# Reading a nanobody interface, mutation by mutation

The target is ABC-three component system middle component 6 from Bacillota, possibly a single domain of it: MIINIDREPKYSLYYIGGIILELLNKNHKISIENLYKNVKVMIDENLHIDFLYYSLDWLYILSLIKVNENKVMLC

The starting binder is a 115-residue nanobody: QVQLVESGGGLVQAGGSLRLSCAASGFTFSPSLAAWYRQAPGKEREWVAAILRGSSYKKYADSVKGRFTISRDNAKNTVYLQMNSLKPEDTAVYYCYVFKDDDYWGQGTQVTVSA

A model of the two together, with the target as the first chain:
Amino acid sequence: MIINIDREPKYSLYYIGGIILELLNKNHKISIENLYKNVKVMIDENLHIDFLYYSLDWLYILSLIKVNENKVMLC
Amino acid sequence: QVQLVESGGGLVQAGGSLRLSCAASGFTFSPSLAAWYRQAPGKEREWVAAILRGSSYKKYADSVKGRFTISRDNAKNTVYLQMNSLKPEDTAVYYCYVFKDDDYWGQGTQVTVSA
């Protein structure tokens, strides 16, 4: 018996990460609240906030962003 | 002072085309996100299309996909909405929106599509 667990990702963390970087580009810093609002405009109104946090964590590990007091900025 | 000025609205027959422009001034750099919203009489304002500064990231509402194209010219700090195959239900006031450090809205431009 074969269980089919084919699940195509609806959202790529790389695509979301790219949007985050574009939003931050030429900006001083953006609150997580404003970042989430604008990422949802570009992705999906119903995007779960966990996808934002996963993408932010990934960008942070790559040393592309830093986070202080709920503000996000490019390194 | 930040200023958004929409233009290009007007009266057009169904099946026709219009091109809206939104000229943004008062920003040091082009806004990160720009979008078009619209509001028909007696209805809530609805999102139509959005574009990031990089222009590789564009998104459209399902109701306008294939008919509308959003674009921008970062050198002129201007955002465009090309509206083709217009329908009477596209009749609305169209608003330019940009995000940089905060939300900024234009005054709106009327688009009327007659049957």

The site is mostly helical. The target's Y15, I19, L23, V41 and M42 offer hydrophobic surface, alongside charged E22 and K37 and a polar loop containing N25, K26 and N27. All three nanobody CDR loops reach it.

Residues are numbered sequentially along each chain, not by an antibody scheme. Every structure and outcome here comes from computational prediction, with nothing measured in a lab. Each step mutates the baseline, the best design so far.

## Step 1: L33R and G54D

The binder's L33, in CDR1, rests against target L23, N38, V41 and M42. The backbone of its G54, in CDR2, hydrogen-bonds to target E22. Is L33R with G54D positive, negative or null for predicted affinity?

Prediction: Negative, most likely. The variant has no reliable placement on the target. Arginine may bury a charge in a greasy patch, and aspartate may repel E22.

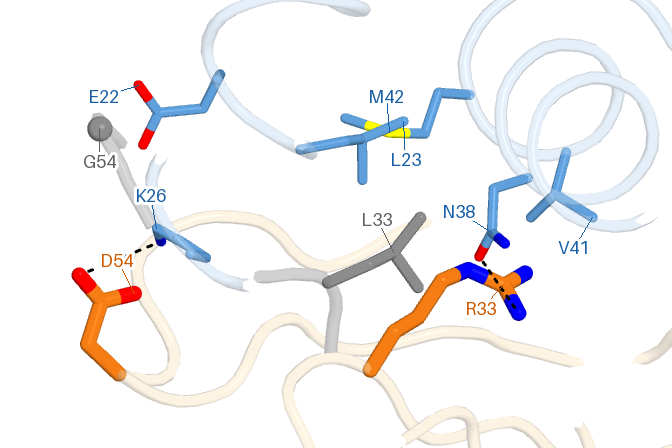
L33R and G54D beside target E22, L23, V41 and M42, with old side chains gray, new ones orange and target residues blue. Only one of the repeated predictions is pictured each time, with dashes for its possible hydrogen bonds; only those that persist from model to model count as bonds in the text.

## Step 2: L33A and Y57S

Besides L33 on its hydrophobic patch, this step changes the binder's Y57, a CDR2 ring lying across target Y15, G18, I19 and E22. Is the variant predicted to improve on the baseline?

Prediction: No, a step backward. No dependable complex emerges. Both replacements are much smaller, so lost hydrophobic contact is a plausible cause.

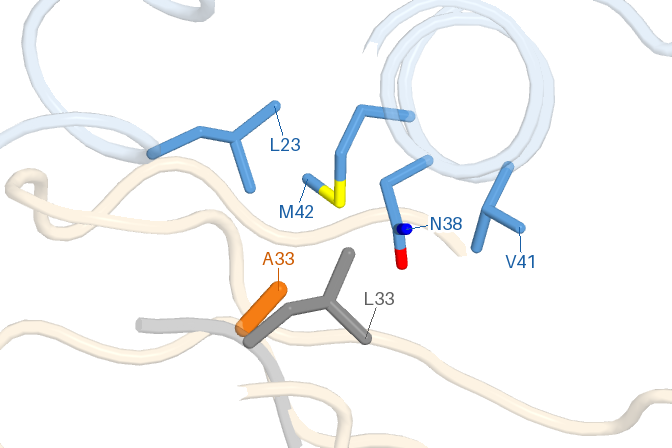
L33A laid onto the baseline pose, near target L23, N38, V41 and M42.

## Step 3: Y57Q and F99H

The binder's Y57 covers the helix around target I19, while its F99, in CDR3, meets target I30, N34 and N38. Do glutamine and histidine give better predicted affinity?

Prediction: No, poorer affinity. The binder's position becomes uncertain. Both surfaces may prefer a large, less polar ring, though the pair cannot tell us which mutation matters.

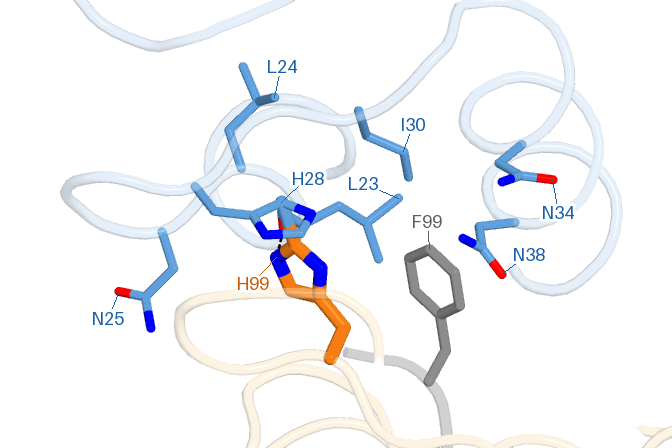
F99H among target L23, I30, N34 and N38.

## Step 4: L52I and F99E

In CDR2, the binder's L52 nestles among target I19, E22, L23 and M42. Its F99 leans on target I30 and nearby asparagines. Should we prioritize making this variant?

Prediction: No, deprioritize it; expected binding falls. There is no trustworthy docking to inspect. Isoleucine is a mild change, so suspicion falls on the glutamate, which puts a charge beside I30.

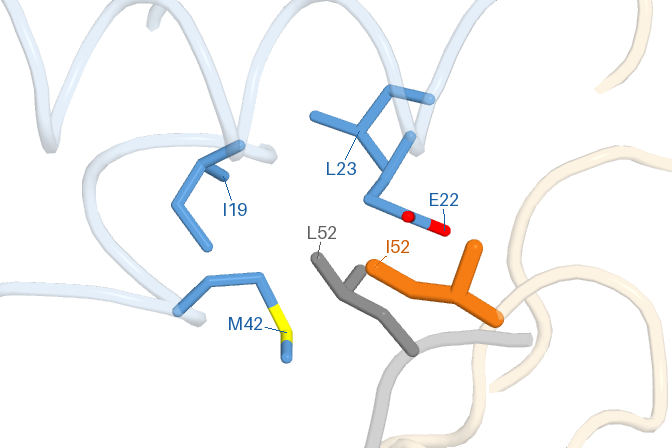
L52I beside target I19, E22, L23 and M42.

## Step 5: F29L and S32K

Both positions lie in the binder's CDR1. F29 rests on target K26, while S32 touches target L23 and hydrogen-bonds to its backbone and to N27. Does this pair weaken modelled binding?

Prediction: Yes, it does. The model cannot settle on an arrangement. Lysine may be too long for the space serine occupies, and it brings positive charge near K26.

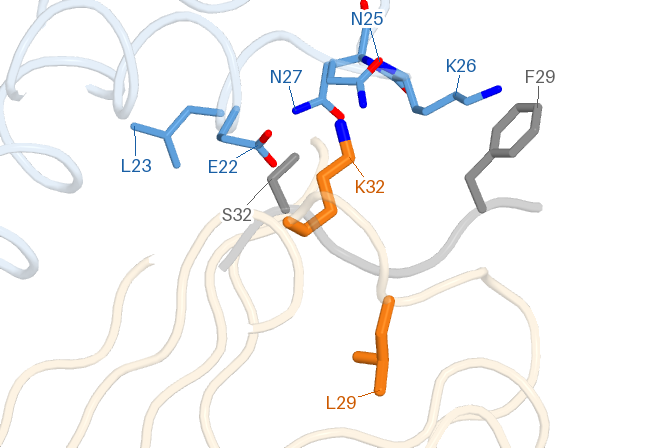
F29L and S32K laid onto the baseline pose, near target L23, K26 and N27.

## Step 6: F29T and K58I

The binder's F29 lies against target K26, and its K58, in CDR2, only grazes target M42. Are these mutations likely to strengthen predicted binding?

Prediction: No, probably neutral, and the baseline stays. The binder's T29 just brushes K26, and I58 remains marginal at M42. Its S32 loses the bond to the target's L23 backbone, and its Y57 leaves target E22. The ring at 29 appears dispensable here.

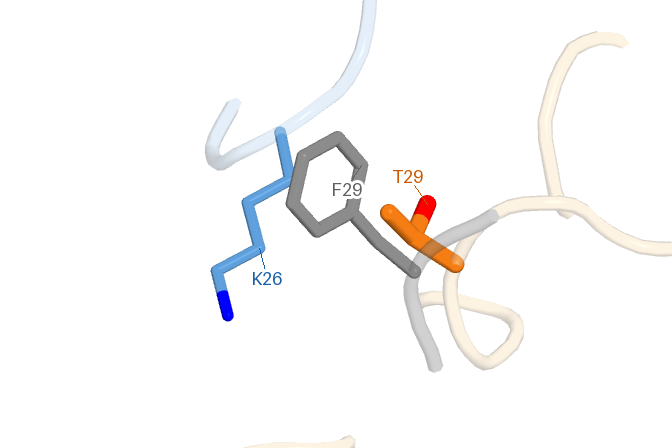
F29T beside target K26.

## Step 7: S32Q, I51M and L52W

The binder's S32 bonds to the target's L23 backbone and N27. Its I51, in CDR2, skims target M42, and its L52 sits between target I19 and M42. How would you rate this trio for predicted affinity: positive, negative or null?

Prediction: Negative, most likely. No convincing complex forms in the model. Glutamine and tryptophan both add bulk at close contacts, which suggests crowding.

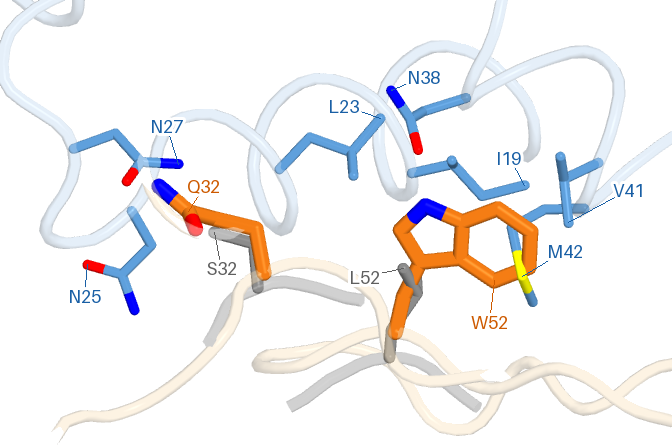
S32Q and L52W laid onto the baseline pose, near target I19, L23, N27 and M42.

## Step 8: K58Y and D103T

The binder's K58 makes glancing contact with target M42, and its D103, in CDR3, forms a salt bridge with target K37. Would you expect this variant to improve on the baseline?

Prediction: Yes, an improvement, and both mutations carry forward. The binder's T103 now rests against K37, while Y58 still only grazes M42. Its F99 gains target L23, although L52 loses L23, Y57 loses E22 and K59 loses M42.

The salt bridge is evidently not required, perhaps because exposed charges are already well satisfied by water. The contacts do not clearly explain the gain.

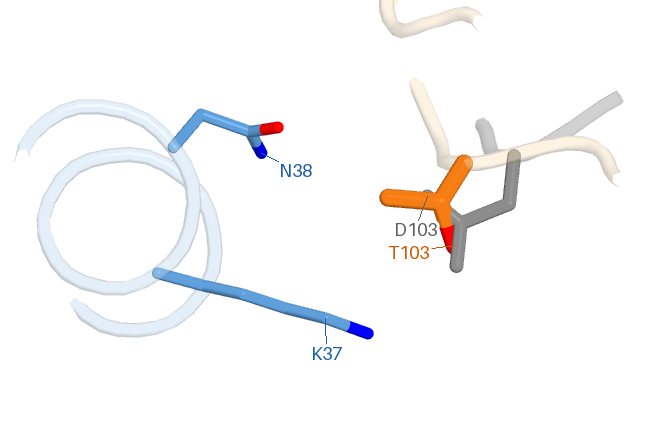
D103T beside target K37 and N38.

## Step 9: L52K and T103S

The binder's L52 now contacts target I19, E22 and M42, and its T103 leans on target K37. Do lysine and serine give better predicted affinity than the baseline has?

Prediction: No, far poorer affinity. The binder has no reliable placement. Lysine could in principle pair with E22, but its charge would probably be stranded among hydrophobic neighbors. Serine also gives up threonine's methyl group.

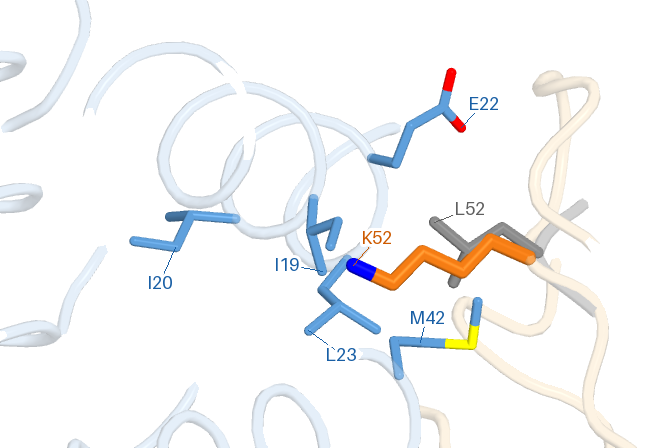
L52K laid onto the baseline pose, near target I19, E22, L23 and M42.

## Step 10: L52V and K100Q

The binder's L52 touches target I19, E22 and M42. Its K100, in CDR3, hydrogen-bonds to the target's K26 backbone and N27. Does this variant deserve priority?

Prediction: Yes, prioritize it; expected binding rises, and it becomes the baseline. The binder's V52 keeps E22 and M42, while Q100 holds no consistent contact. Its R53 trades a bond to the target's N25 backbone for one to the E22 backbone. Binder Y57 and K59 regain target E22 and M42, respectively, while binder F29 loses K26 and S32 loses N27.

A compact valine may let CDR2 settle differently, or removing a positive charge near K26 may help. Neither is tested alone.

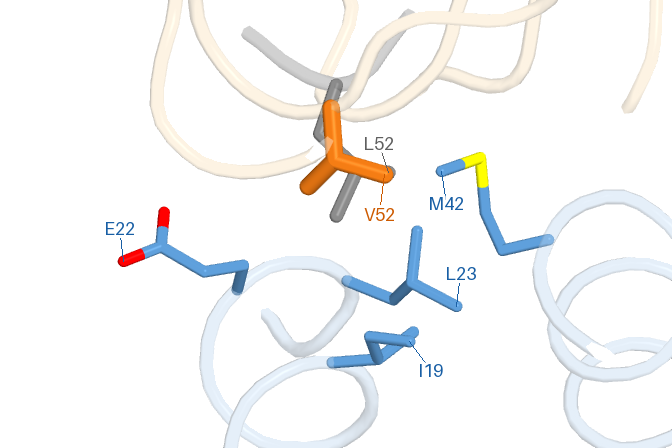
L52V beside target I19, E22, L23 and M42.

## Step 11: L33V and F99R

The binder's L33 covers target L23, N38, V41 and M42, and its F99 meets target L23, I30, N34 and N38. Does this pair weaken predicted binding?

Prediction: Yes, severely. The model finds no dependable complex. Valine may lack leucine's reach, and arginine brings charge to a partly greasy surface near target K37.

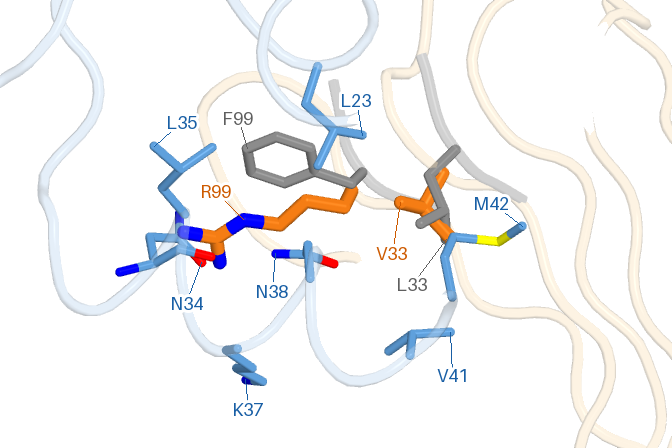
L33V and F99R laid onto the baseline pose, near target L23, K37, N38, V41 and M42.

## Step 12: L33E, Y57H and F99W

The binder's L33 and F99 share target L23 and N38, while its Y57 lies along target Y15, G18, I19 and E22. Is this trio likely to strengthen modelled binding?

Prediction: No, it probably weakens it greatly. The docking is again uncertain. A glutamate buried against L23 and V41 could suffice to explain this, so we learn little about either new ring.

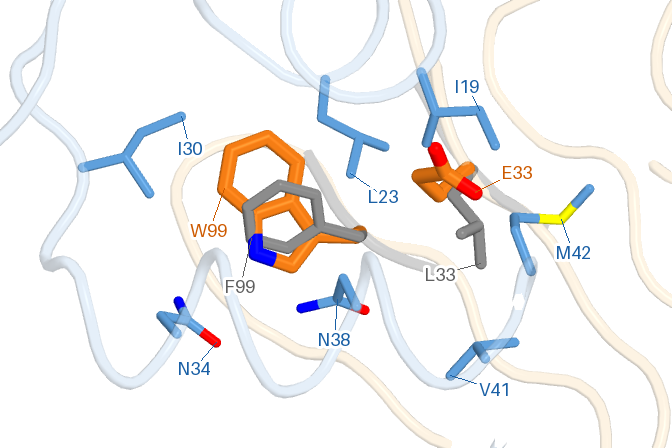
L33E and F99W laid onto the baseline pose, near target L23, I30, V41 and M42.

## Step 13: A35I, R53F and Y58V

The binder's A35, in CDR1, grazes target V41, as its Y58 does target M42. Its R53, in CDR2, holds target E22 through a salt bridge, a backbone hydrogen bond and close contact. Is the predicted effect on affinity positive, negative or null?

Prediction: Strongly negative, most likely. No credible arrangement appears. Phenylalanine cannot supply arginine's polar bonds, and isoleucine may crowd the space near V41.

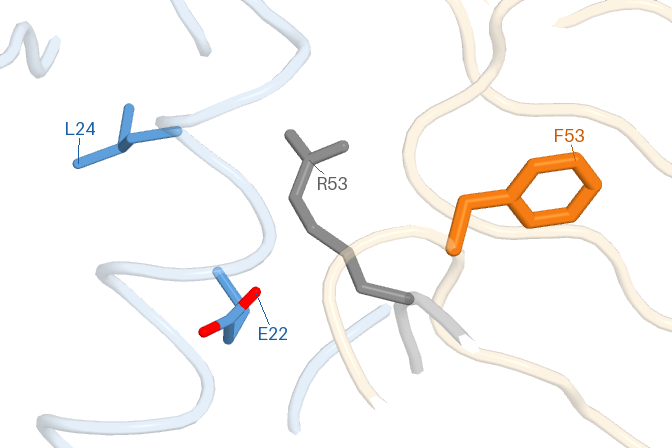
R53F beside target E22 and L24.

## Step 14: I51L and R53N

The binder's I51 skims target M42, while its R53 grips target E22. Is this variant predicted to be an improvement on the baseline?

Prediction: No, a step backward. The binder's L51 remains peripheral, and N53 merely brushes target K26. Its F99 loses target L23, and its D101 loses hydrogen bonds to target N25 and H28. Asparagine is probably too short, and lacks the charge, to replace arginine.

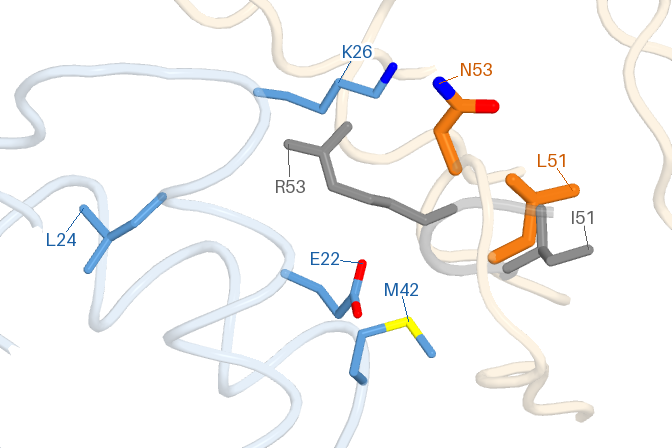
I51L and R53N near target E22, K26 and M42.

## Step 15: S32P and V52S

The binder's S32 now rests on target L23, and its V52 on target E22 and M42. Do proline and serine give better predicted affinity?

Prediction: No, poorer affinity. The binder's P32 keeps L23, but S52 hardly reaches either partner. Its K59 shifts from target M42 to I43, and its D101 loses target N25 and H28. Position 52 seems to need some hydrophobic bulk, though proline may also strain CDR1.

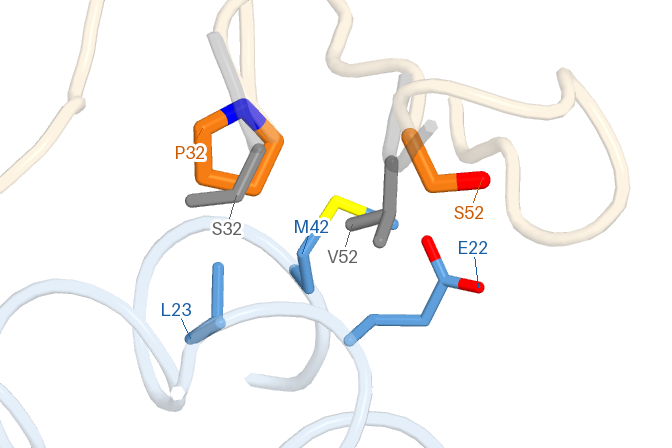
S32P and V52S beside target E22, L23 and M42.

## Step 16: S32A, G54S and D101G

The binder's S32 touches target L23, and its G54 now has no lasting contact. Its D101, in CDR3, lies against target H28 and hydrogen-bonds to both H28 and N25. Should we prioritize this variant?

Prediction: Yes, prioritize it; expected binding rises greatly, and all three mutations carry forward. The binder's A32 keeps L23, S54 hydrogen-bonds to target E22, and the G101 backbone bonds to target N27. Its F29 regains target K26, and its framework W47 bonds to the target's V41 backbone. Binder R53 moves from the E22 backbone back to that of N25, while binder K59 loses M42.

Alanine plausibly suits greasy L23, serine gives E22 an uncharged partner, and glycine may let CDR3 approach the target's loop. Their shares of the gain remain unknown.

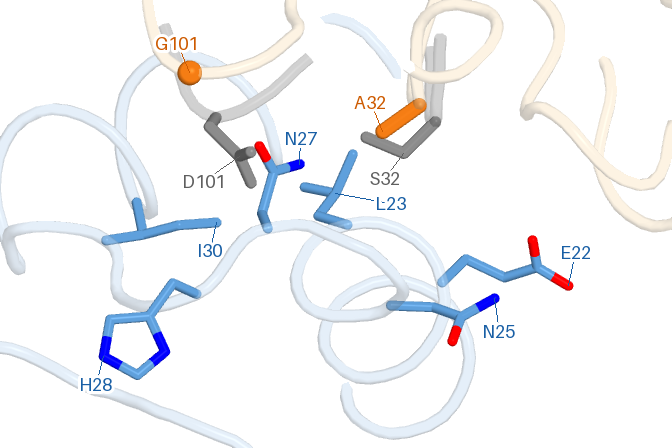
S32A and D101G near target L23, N25, N27 and H28.

## The resulting design

The best design combines S32A, L52V, G54S, K58Y, K100Q, D101G and D103T: QVQLVESGGGLVQAGGSLRLSCAASGFTFSPALAAWYRQAPGKEREWVAAIVRSSSYYKYADSVKGRFTISRDNAKNTVYLQMNSLKPEDTAVYYCYVFQGDTYWGQGTQVTVSA

Its interface is confidently modelled, and it is predicted to bind far better than the start. Here the binder's Q100 bonds to the target's K26 backbone and N27, and its Y97 bonds to target N38 and rests on V41. One possible liability is binder K59, close to the like-charged target K10.

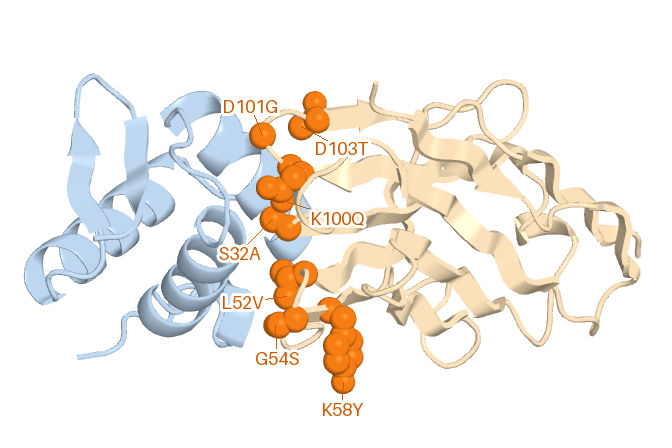
The whole final complex, with the target pale blue, the binder pale orange and side chains that differ from the start as orange spheres.

## What this target wants

The predictions favor hydrophobic cover of the target's helices: binder L33 over L23, V41 and M42, binder F99 against L23 and I30, and binder Y57 across Y15 and I19. Every variant changing these positions fares worse, though always with accompanying mutations. They also favor a compact hydrophobic residue at binder 52, such as valine, and a small one at 32, such as alanine.

Around that core, the predictions favor hydrogen bonds: binder S54 to target E22, and binder R53, Q100 and the G101 backbone to the target's N25–N27 loop. Binder 29 appears more forgiving, and 103 needs no salt bridge.

They argue against charge at binder 33, 52 or 99, long side chains at 32, tryptophan at 52, an acid at 54 facing target E22, and giving up the arginine at 53.